The target is a NIPSNAP domain-containing protein from Paenibacillus larvae.

Target sequence: MYKVFIEYKILEEFCEHYMDFMKIQTEKHGITWMEGTDQPLLFVELWDNVSLEEFETMKKERKAPSHPEWGKLEGWVKGGLSKLHIWHFKVL

Starting antibody Fv, numbered sequentially along each chain: VH: DVQLQESGPSLVKPSQTLSLTCSVTGDSITNDLWSWIRKFPGNRLEYMGFVLYGGGAIYNPSLKSRISITRDTSKNQYYLDLNSVTTEDTATYYCANYHLDYWGQGTLVTVSA VL: DIVLTQSPATLSVTPGNSVSLSCRASQSVLQFLHWYQQKSHESPRLLIKYASERASGIPSRFSGSGSGTDFTLSINSVETEDFGMYFCQQDMFQPPTFGGGTKLEIK

Structure prediction before any mutation:
């Protein structure tokens, strides 16, 4: 069983746009989407059942400002998509 | 300007724990992911591990249960503990952010009886 | 672990000439390959990120190319301040790994 863990901070001025976008994405993809309880604007995504090949594609897409959907986050993530962090984990 | 500075002992005896502190100025440590890197004699670099936004850490498997990386957000510092050191742990230790944009000056730690 | 092999180990060059440094990954890292310079008695400095993007403040004589397994750092018209060690690093897969380095020295 494999999961993807994604974390990043959102600029306060874009939080409403980000939240509207992610409400759609979480429903579409079944993402577990969370905000830090003691760190406002820190967000985490957990994606279930992601193969290594799917992760490689996902990392490329999530880090690409040119991606037609996920690229929107380039302007919303503090420090841009270079500060969006994404890893693949095996569930033990 | 983000600046990082390592501090700690320059000499550690075998079997002891190597403990280093990285002091970060110019930004809050909650705004990035923070790592420890070491450079062995002969110019070999090793990415030791890093601390996530939430304070959890991810470690190089080569260091397994010997390594601990922690932080104190109130002091704007993060730490390296490396247990059970041997002479093979002699290296220059750097603190840096995860993406390696910012590096400390580095501190040479010698492990010798 | 992903092994990064840098060649040559040492590169001697007369200032004003151009050089290319090679980094080869043991498996594809896509574009998640970065280049660092380390001069004597200094900390490493990020030069190129994501194979080809210059970091802030890096002179245009530095450029990077490649993807997948084969990567090149190019220095056009080497200046005396460019001598030192150059390392590649990948962060596609955990743990991040470094190449063994190329020493750029005066001919």
């Amino acid at each position: 069983m494999y999961k993807v863990f994604i974390e990043y901070k959102i600029l306060e001025e874009f939080c409403e746009h980000y939240m509207d976008f992610m409400k759609i994405q979480t429903e579409k993809h079944g993402i577990t989407w969370m905000e830090g309880t003691d760190q406002p604007l820190l967000f985490v995504e957990l994606w279930d059942n992601v193969s290594l090949e799917e992760f490689e594609t996902m990392k490329k897409e999530r880090k690409a400002p040119s991606h037609p959907e996920w690229g929107k986050l380039e302007g919303w993530v503090k420090g841009g998509l270079s500060k969006l962090h994404i890893w693949h984990f095996k569930v033990l | 300007d983000v600046q990082l500075q390592e501090s700690g002992p320059s000499l550690v005896k075998p079997s002891q724990t190597l403990s280093l502190t990285c002091s970060v100025t110019g930004d809050s440590i909650t705004n990035d992911l923070w790592s420890w890197i070491r450079k062995f004699p002969g110019n070999r670099l090793e990415y030791m591990g890093f601390v996530l936004y939430g304070g959890g850490a991810i470690y190089n498997p080569s260091l397994k249960s010997r390594i601990s990386i922690t932080r104190d957000t109130s002091k704007n510092q993060y730490y390296l503990d490396l247990n059970s050191v041997t002479t093979e742990d002699t290296a220059t230790y750097y603190c840096a952010n995860y993406h390696l944009d910012y590096w400390g000056q580095g501190t040479l730690v010698t492990v010798s009886a | 672990d992903i092994v990064l092999t840098q060649s040559p180990a040492t590169l001697s060059v007369t200032p004003g000439n151009s050089v290319s440094l090679s980094c080869r990954a043991s498996q594809s890292v896509l574009q998640f390959l970065h280049w660092y310079q380390q001069k004597s008695h200094e900390s490493p400095r990020l030069l190129i990120k994501y194979a080809s993007e210059r970091a802030s403040g890096i002179p245009s004589r530095f450029s990077g190319s490649g993807s997948g397994t084969d990567f090149t750092l190019s220095i056009n018209s080497v200046e005396t301040e460019d001598f030192g060690m150059y390392f590649c690093q990948q962060d596609m897969f955990q743990p991040p790994t470094f190449g063994g380095g190329t020493k750029l020295e005066i001919k």

The structures here are predictions, and every binding outcome is computed from them rather than measured.

VH Y98S, in CDR-H3, likely disfavors complex formation by a wide margin. The tyrosine lies against target strand residues H85 and W87 and hydrogen bonds to W87. With serine, no reliable pose emerges, presumably because its hydroxyl cannot stand in for a whole ring.

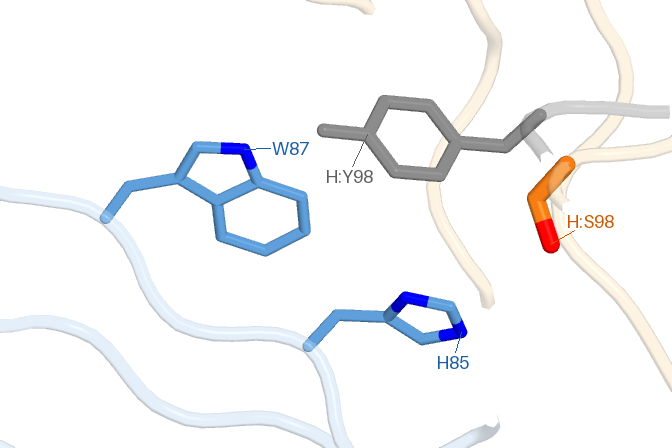
VH Y98S near target H85 and W87, with the old side chain gray, the new one orange and the target's residues blue. Here and below, any dashes link polar atoms that lie close in one sampled model; the text goes by what most predictions agree on, which may be fewer bonds.

Against the target, VH N31S in CDR-H1 makes for an essentially unchanged binder in the prediction. Asparagine hydrogen bonds to target K9 and K78, while serine only grazes K9. Those bonds seem to add little, perhaps because water serves the lysines just as well. The incumbent keeps N31.

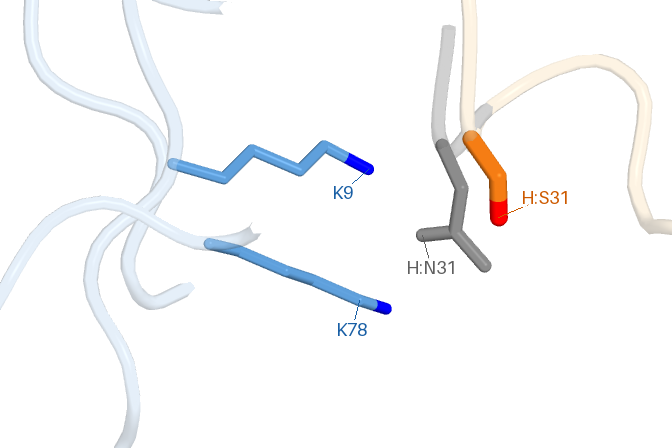
VH N31S with target K9 and K78.

If VH H99K and VL D91F are applied together in the CDR3 loops, predicted binding drops steeply. VH H99 touches target K83 and hydrogen bonds to H85 and the S82 backbone, while VL D91 makes a backbone hydrogen bond with target K59. The variant has no trustworthy pose. Adding positive charge and removing negative charge near lysines could explain that, though neither change is tested alone.

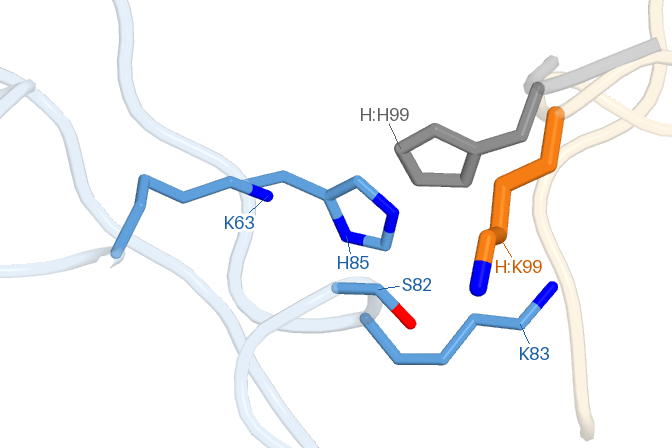
VH H99K, laid onto the earlier design's pose, with target K63, S82, K83 and H85.

The short version for VH D101E in CDR-H3: likely better binding. Both acids form a salt bridge with K83, on a target loop. Glutamate's extra methylene may ease the geometry, but the contacts themselves don't explain the gain. This variant becomes the incumbent.

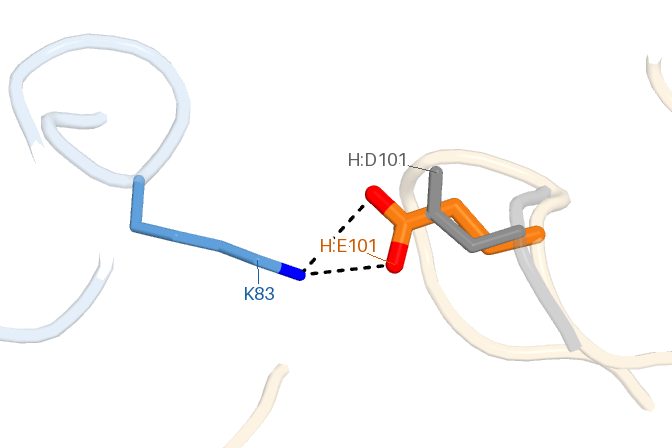
VH D101E with target K83.

Next to the incumbent, the variant with VH L33F and VL F32Y, both in CDR1 loops, is predicted to bind far worse. VH L33 rests against target H85 and W87, and VL F32 against target K59 and K63. No dependable pose remains. Crowding by the new ring at VH 33 is plausible, but the added VL hydroxyl could also be responsible.

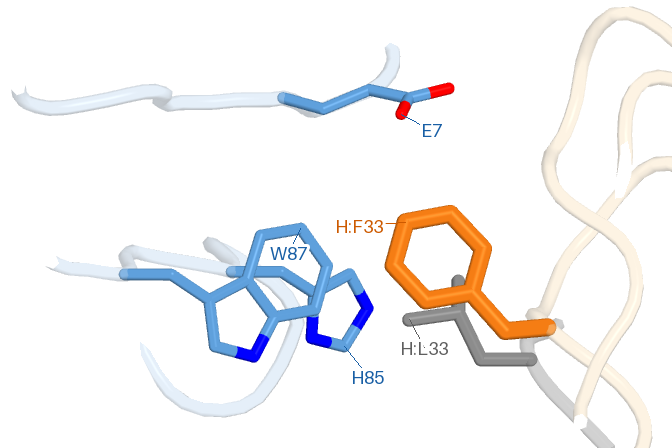
VH L33F with target E7, H85 and W87.

Modelled binding with VH Y53W in CDR-H2 plus VH E101L worsens sharply. Tryptophan keeps the tyrosine's contacts with target E7, Y8, K9, L42 and H85 and its backbone hydrogen bond with Q39, but loses the one with E7. Neighboring VH L52 also leaves E7, and VH L101 gives up the salt bridge to target K83 with no lasting replacement. Either change could carry the cost.

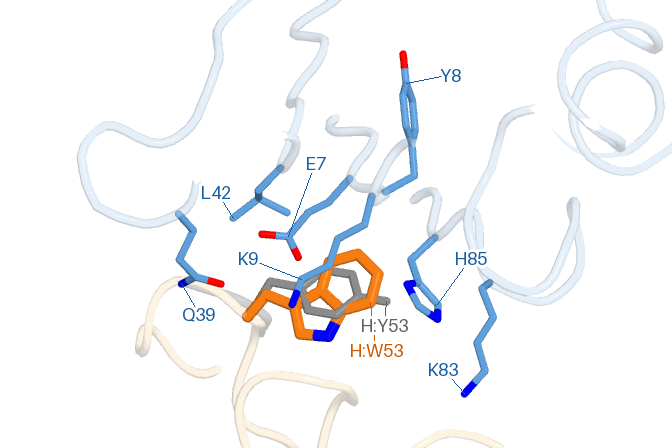
VH Y53W with target E7, Y8, K9, Q39, L42, K83 and H85.

VH Y53Q likely disfavors complex formation. The backbone hydrogen bonds with target E7 and Q39 survive, and VH G54 adds one to E7. However, glutamine packs only against target L42, and VH L52 slips off E7. The tyrosine's broad ring coverage appears to be worth more than an extra hydrogen bond.

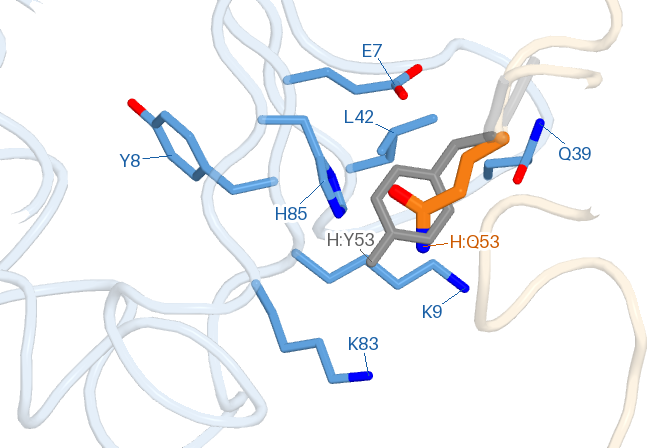
VH Y53Q with target E7, Y8, K9, Q39, L42, K83 and H85.

Against the target, VH N97Y in CDR-H3 makes for a worse predicted binder. Both residues merely brush target K83, so the bulk seems to act by disturbing neighbors. VH D32 gains packing with K83, but VH H99 loses it, VH Y98 leaves target H85, and VH L52 leaves target E7.

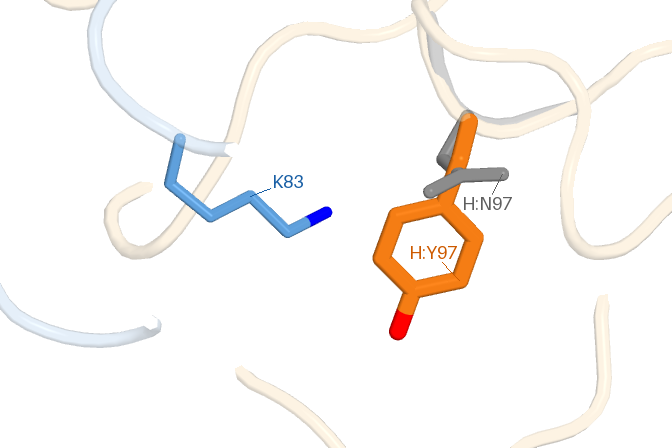
VH N97Y with target K83.

If VL Q94L is applied in CDR-L3, binding is expected to go up. Glutamine touches target W87, whereas leucine reaches both W87 and F89, an aromatic patch that should suit a nonpolar side chain. VL F93 also picks up target F55, although VH L52 loses target E7. The change joins VH D101E in the incumbent.

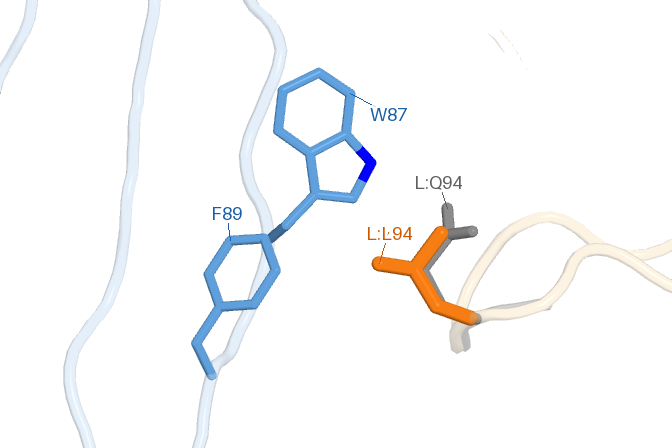
VL Q94L with target W87 and F89.

The short version for VH L52I in CDR-H2 with VH H99D in CDR-H3: likely better binding. Isoleucine keeps the leucine's contacts with target F5 and W87 and regains E7. Aspartate trades the histidine's hydrogen bonds to target S82 and H85 for a salt bridge with K83. Elsewhere, VH G54 gains a backbone hydrogen bond with target E7, VH I58 reaches target W87, and VL L30 meets target E56. Fuller packing and complementary charge may both help, but the credit cannot be divided. Both changes carry forward.

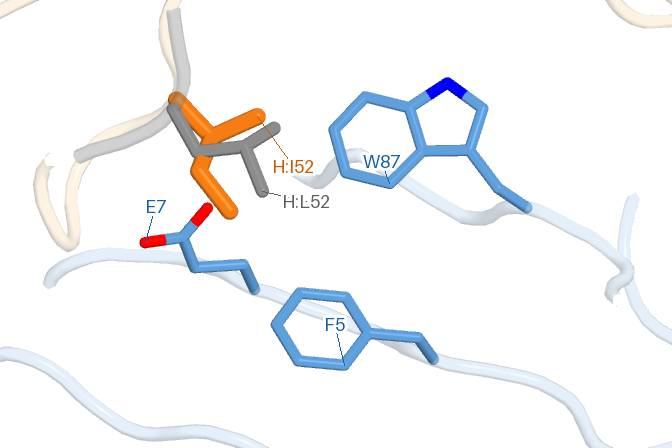
VH L52I with target F5, E7 and W87.

Next to the incumbent, the VH D99L variant is modelled to bind about equally well. Leucine replaces the salt bridge with packing against target S82 and K83. An acid therefore looks optional here, possibly because the packing compensates. The incumbent retains D99.

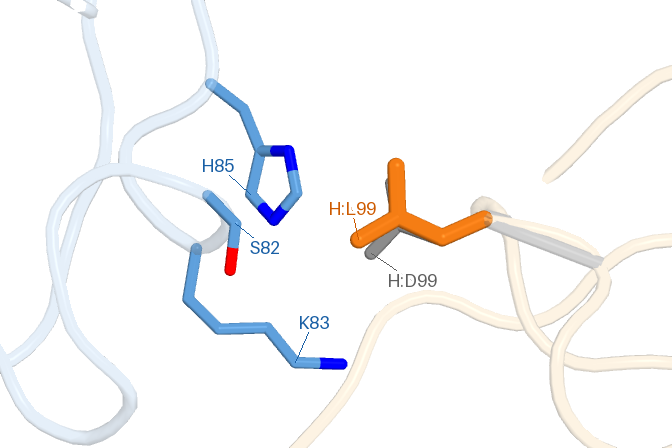
VH D99L with target S82, K83 and H85.

Predicted binding with VH E101Q holds roughly level. The neutral amide loses the salt bridge to target K83 and finds no stable partner. With acids at VH 32 and 99 also facing that lysine, this one may now be redundant. E101 stays in the incumbent.

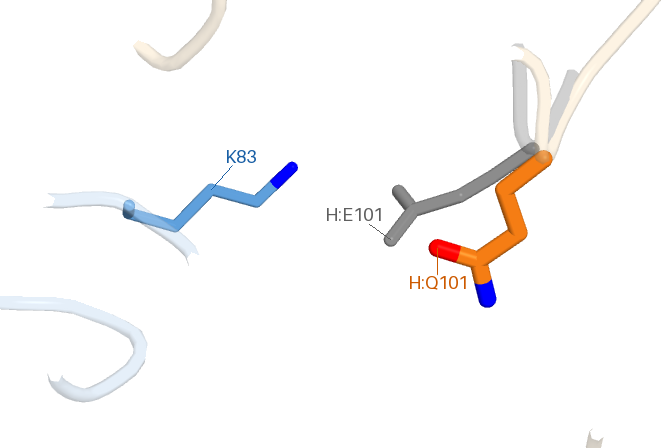
VH E101Q with target K83.

VH L33N combined with VL L30P, both in CDR1 loops, likely disfavors complex formation. Asparagine still touches target H85 and hydrogen bonds to it and E7, but loses W87. Proline keeps the leucine's contact with target E56 and adds K60. Other hydrogen bonds rearrange, and VL F93 leaves target E56. Lost nonpolar cover on W87 may be the problem, or proline may constrain its loop.

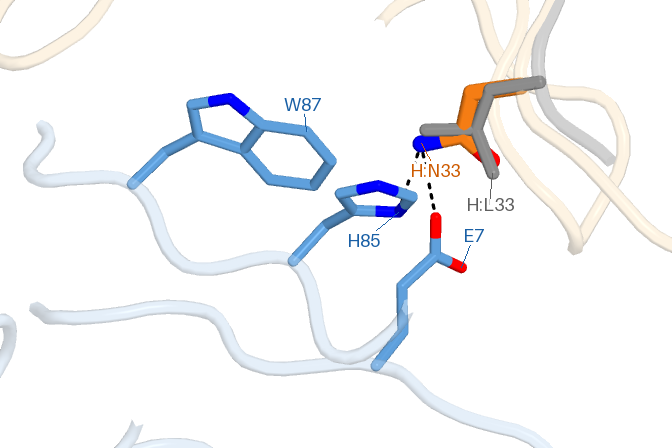
VH L33N with target E7, H85 and W87.

Against the target, VL M92N with VL L94K in CDR-L3 makes for a much worse binder in the model. Methionine lies along target helix residues F55, E56 and K59, while asparagine only skims the latter two. Lysine keeps target W87 and hydrogen bonds to the H88 backbone, but gives up F89. VL F93 also loses target F55 and E56. Together, the polar changes appear to strip away the loop's hydrophobic hold.

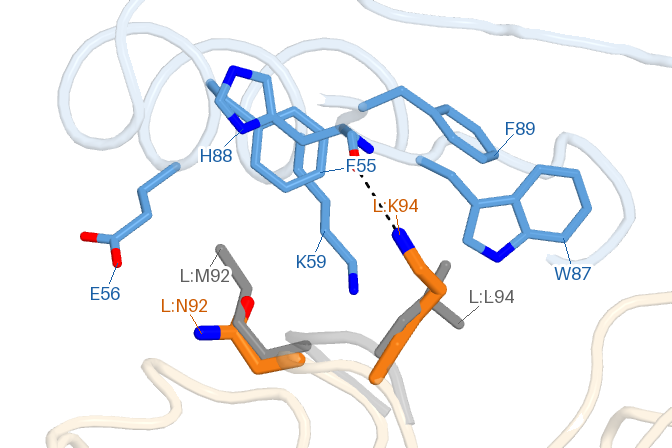
VL L94K and M92N with target F55, E56, K59, W87, H88 and F89.

If VL F32W is applied in CDR-L1, expected binding stays about flat. Tryptophan keeps the phenylalanine's contacts with target helix residues K59 and K63 and adds K60. Covering more of these flexible lysines apparently buys little, and the incumbent keeps F32.

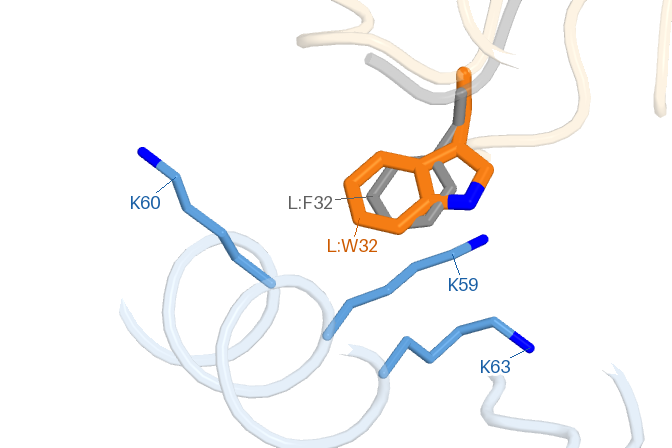
VL F32W with target K59, K60 and K63.

The best design overall carries VH L52I, H99D and D101E plus VL Q94L, and is predicted to bind far better than the start.

Its sequence: VH: DVQLQESGPSLVKPSQTLSLTCSVTGDSITNDLWSWIRKFPGNRLEYMGFVIYGGGAIYNPSLKSRISITRDTSKNQYYLDLNSVTTEDTATYYCANYDLEYWGQGTLVTVSA VL: DIVLTQSPATLSVTPGNSVSLSCRASQSVLQFLHWYQQKSHESPRLLIKYASERASGIPSRFSGSGSGTDFTLSINSVETEDFGMYFCQQDMFLPPTFGGGTKLEIK

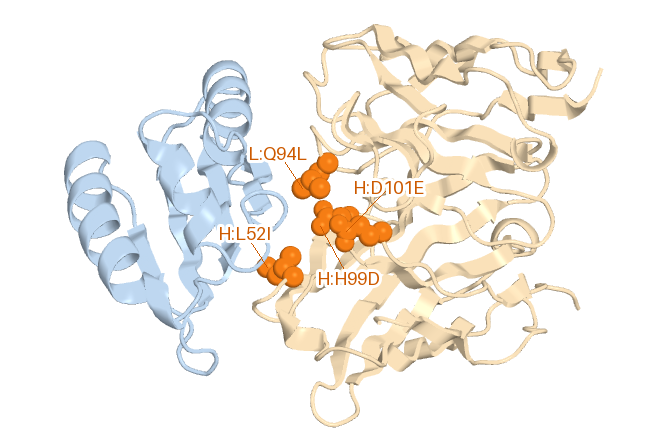
The final complex, with the target pale blue, the binder pale orange and the side chains that differ from the start as orange spheres.

The predictions favor nonpolar coverage of the target's strand surface around H85, W87 and F89. That means tyrosine at VH 98, leucine at VL 94 and, on evidence from paired changes, leucine at VH 33 and isoleucine at VH 52. VH 53 does best as tyrosine, spanning target E7 to K9, L42 and H85, while VL M92 and F93 supply hydrophobic contact with the helix around target F55.

Target K83 suits nearby acids, though the one at VH 99 or VH 101 can be replaced singly in the best design at little predicted cost. VH 31 tolerates serine, and VL 32 tryptophan. The models argue against trading the key tyrosines for smaller polar residues, adding bulk at VH 97, or making VL 92 and 94 polar together. More tentatively, they discourage shifting the binder's charge toward positive beside the target's lysines.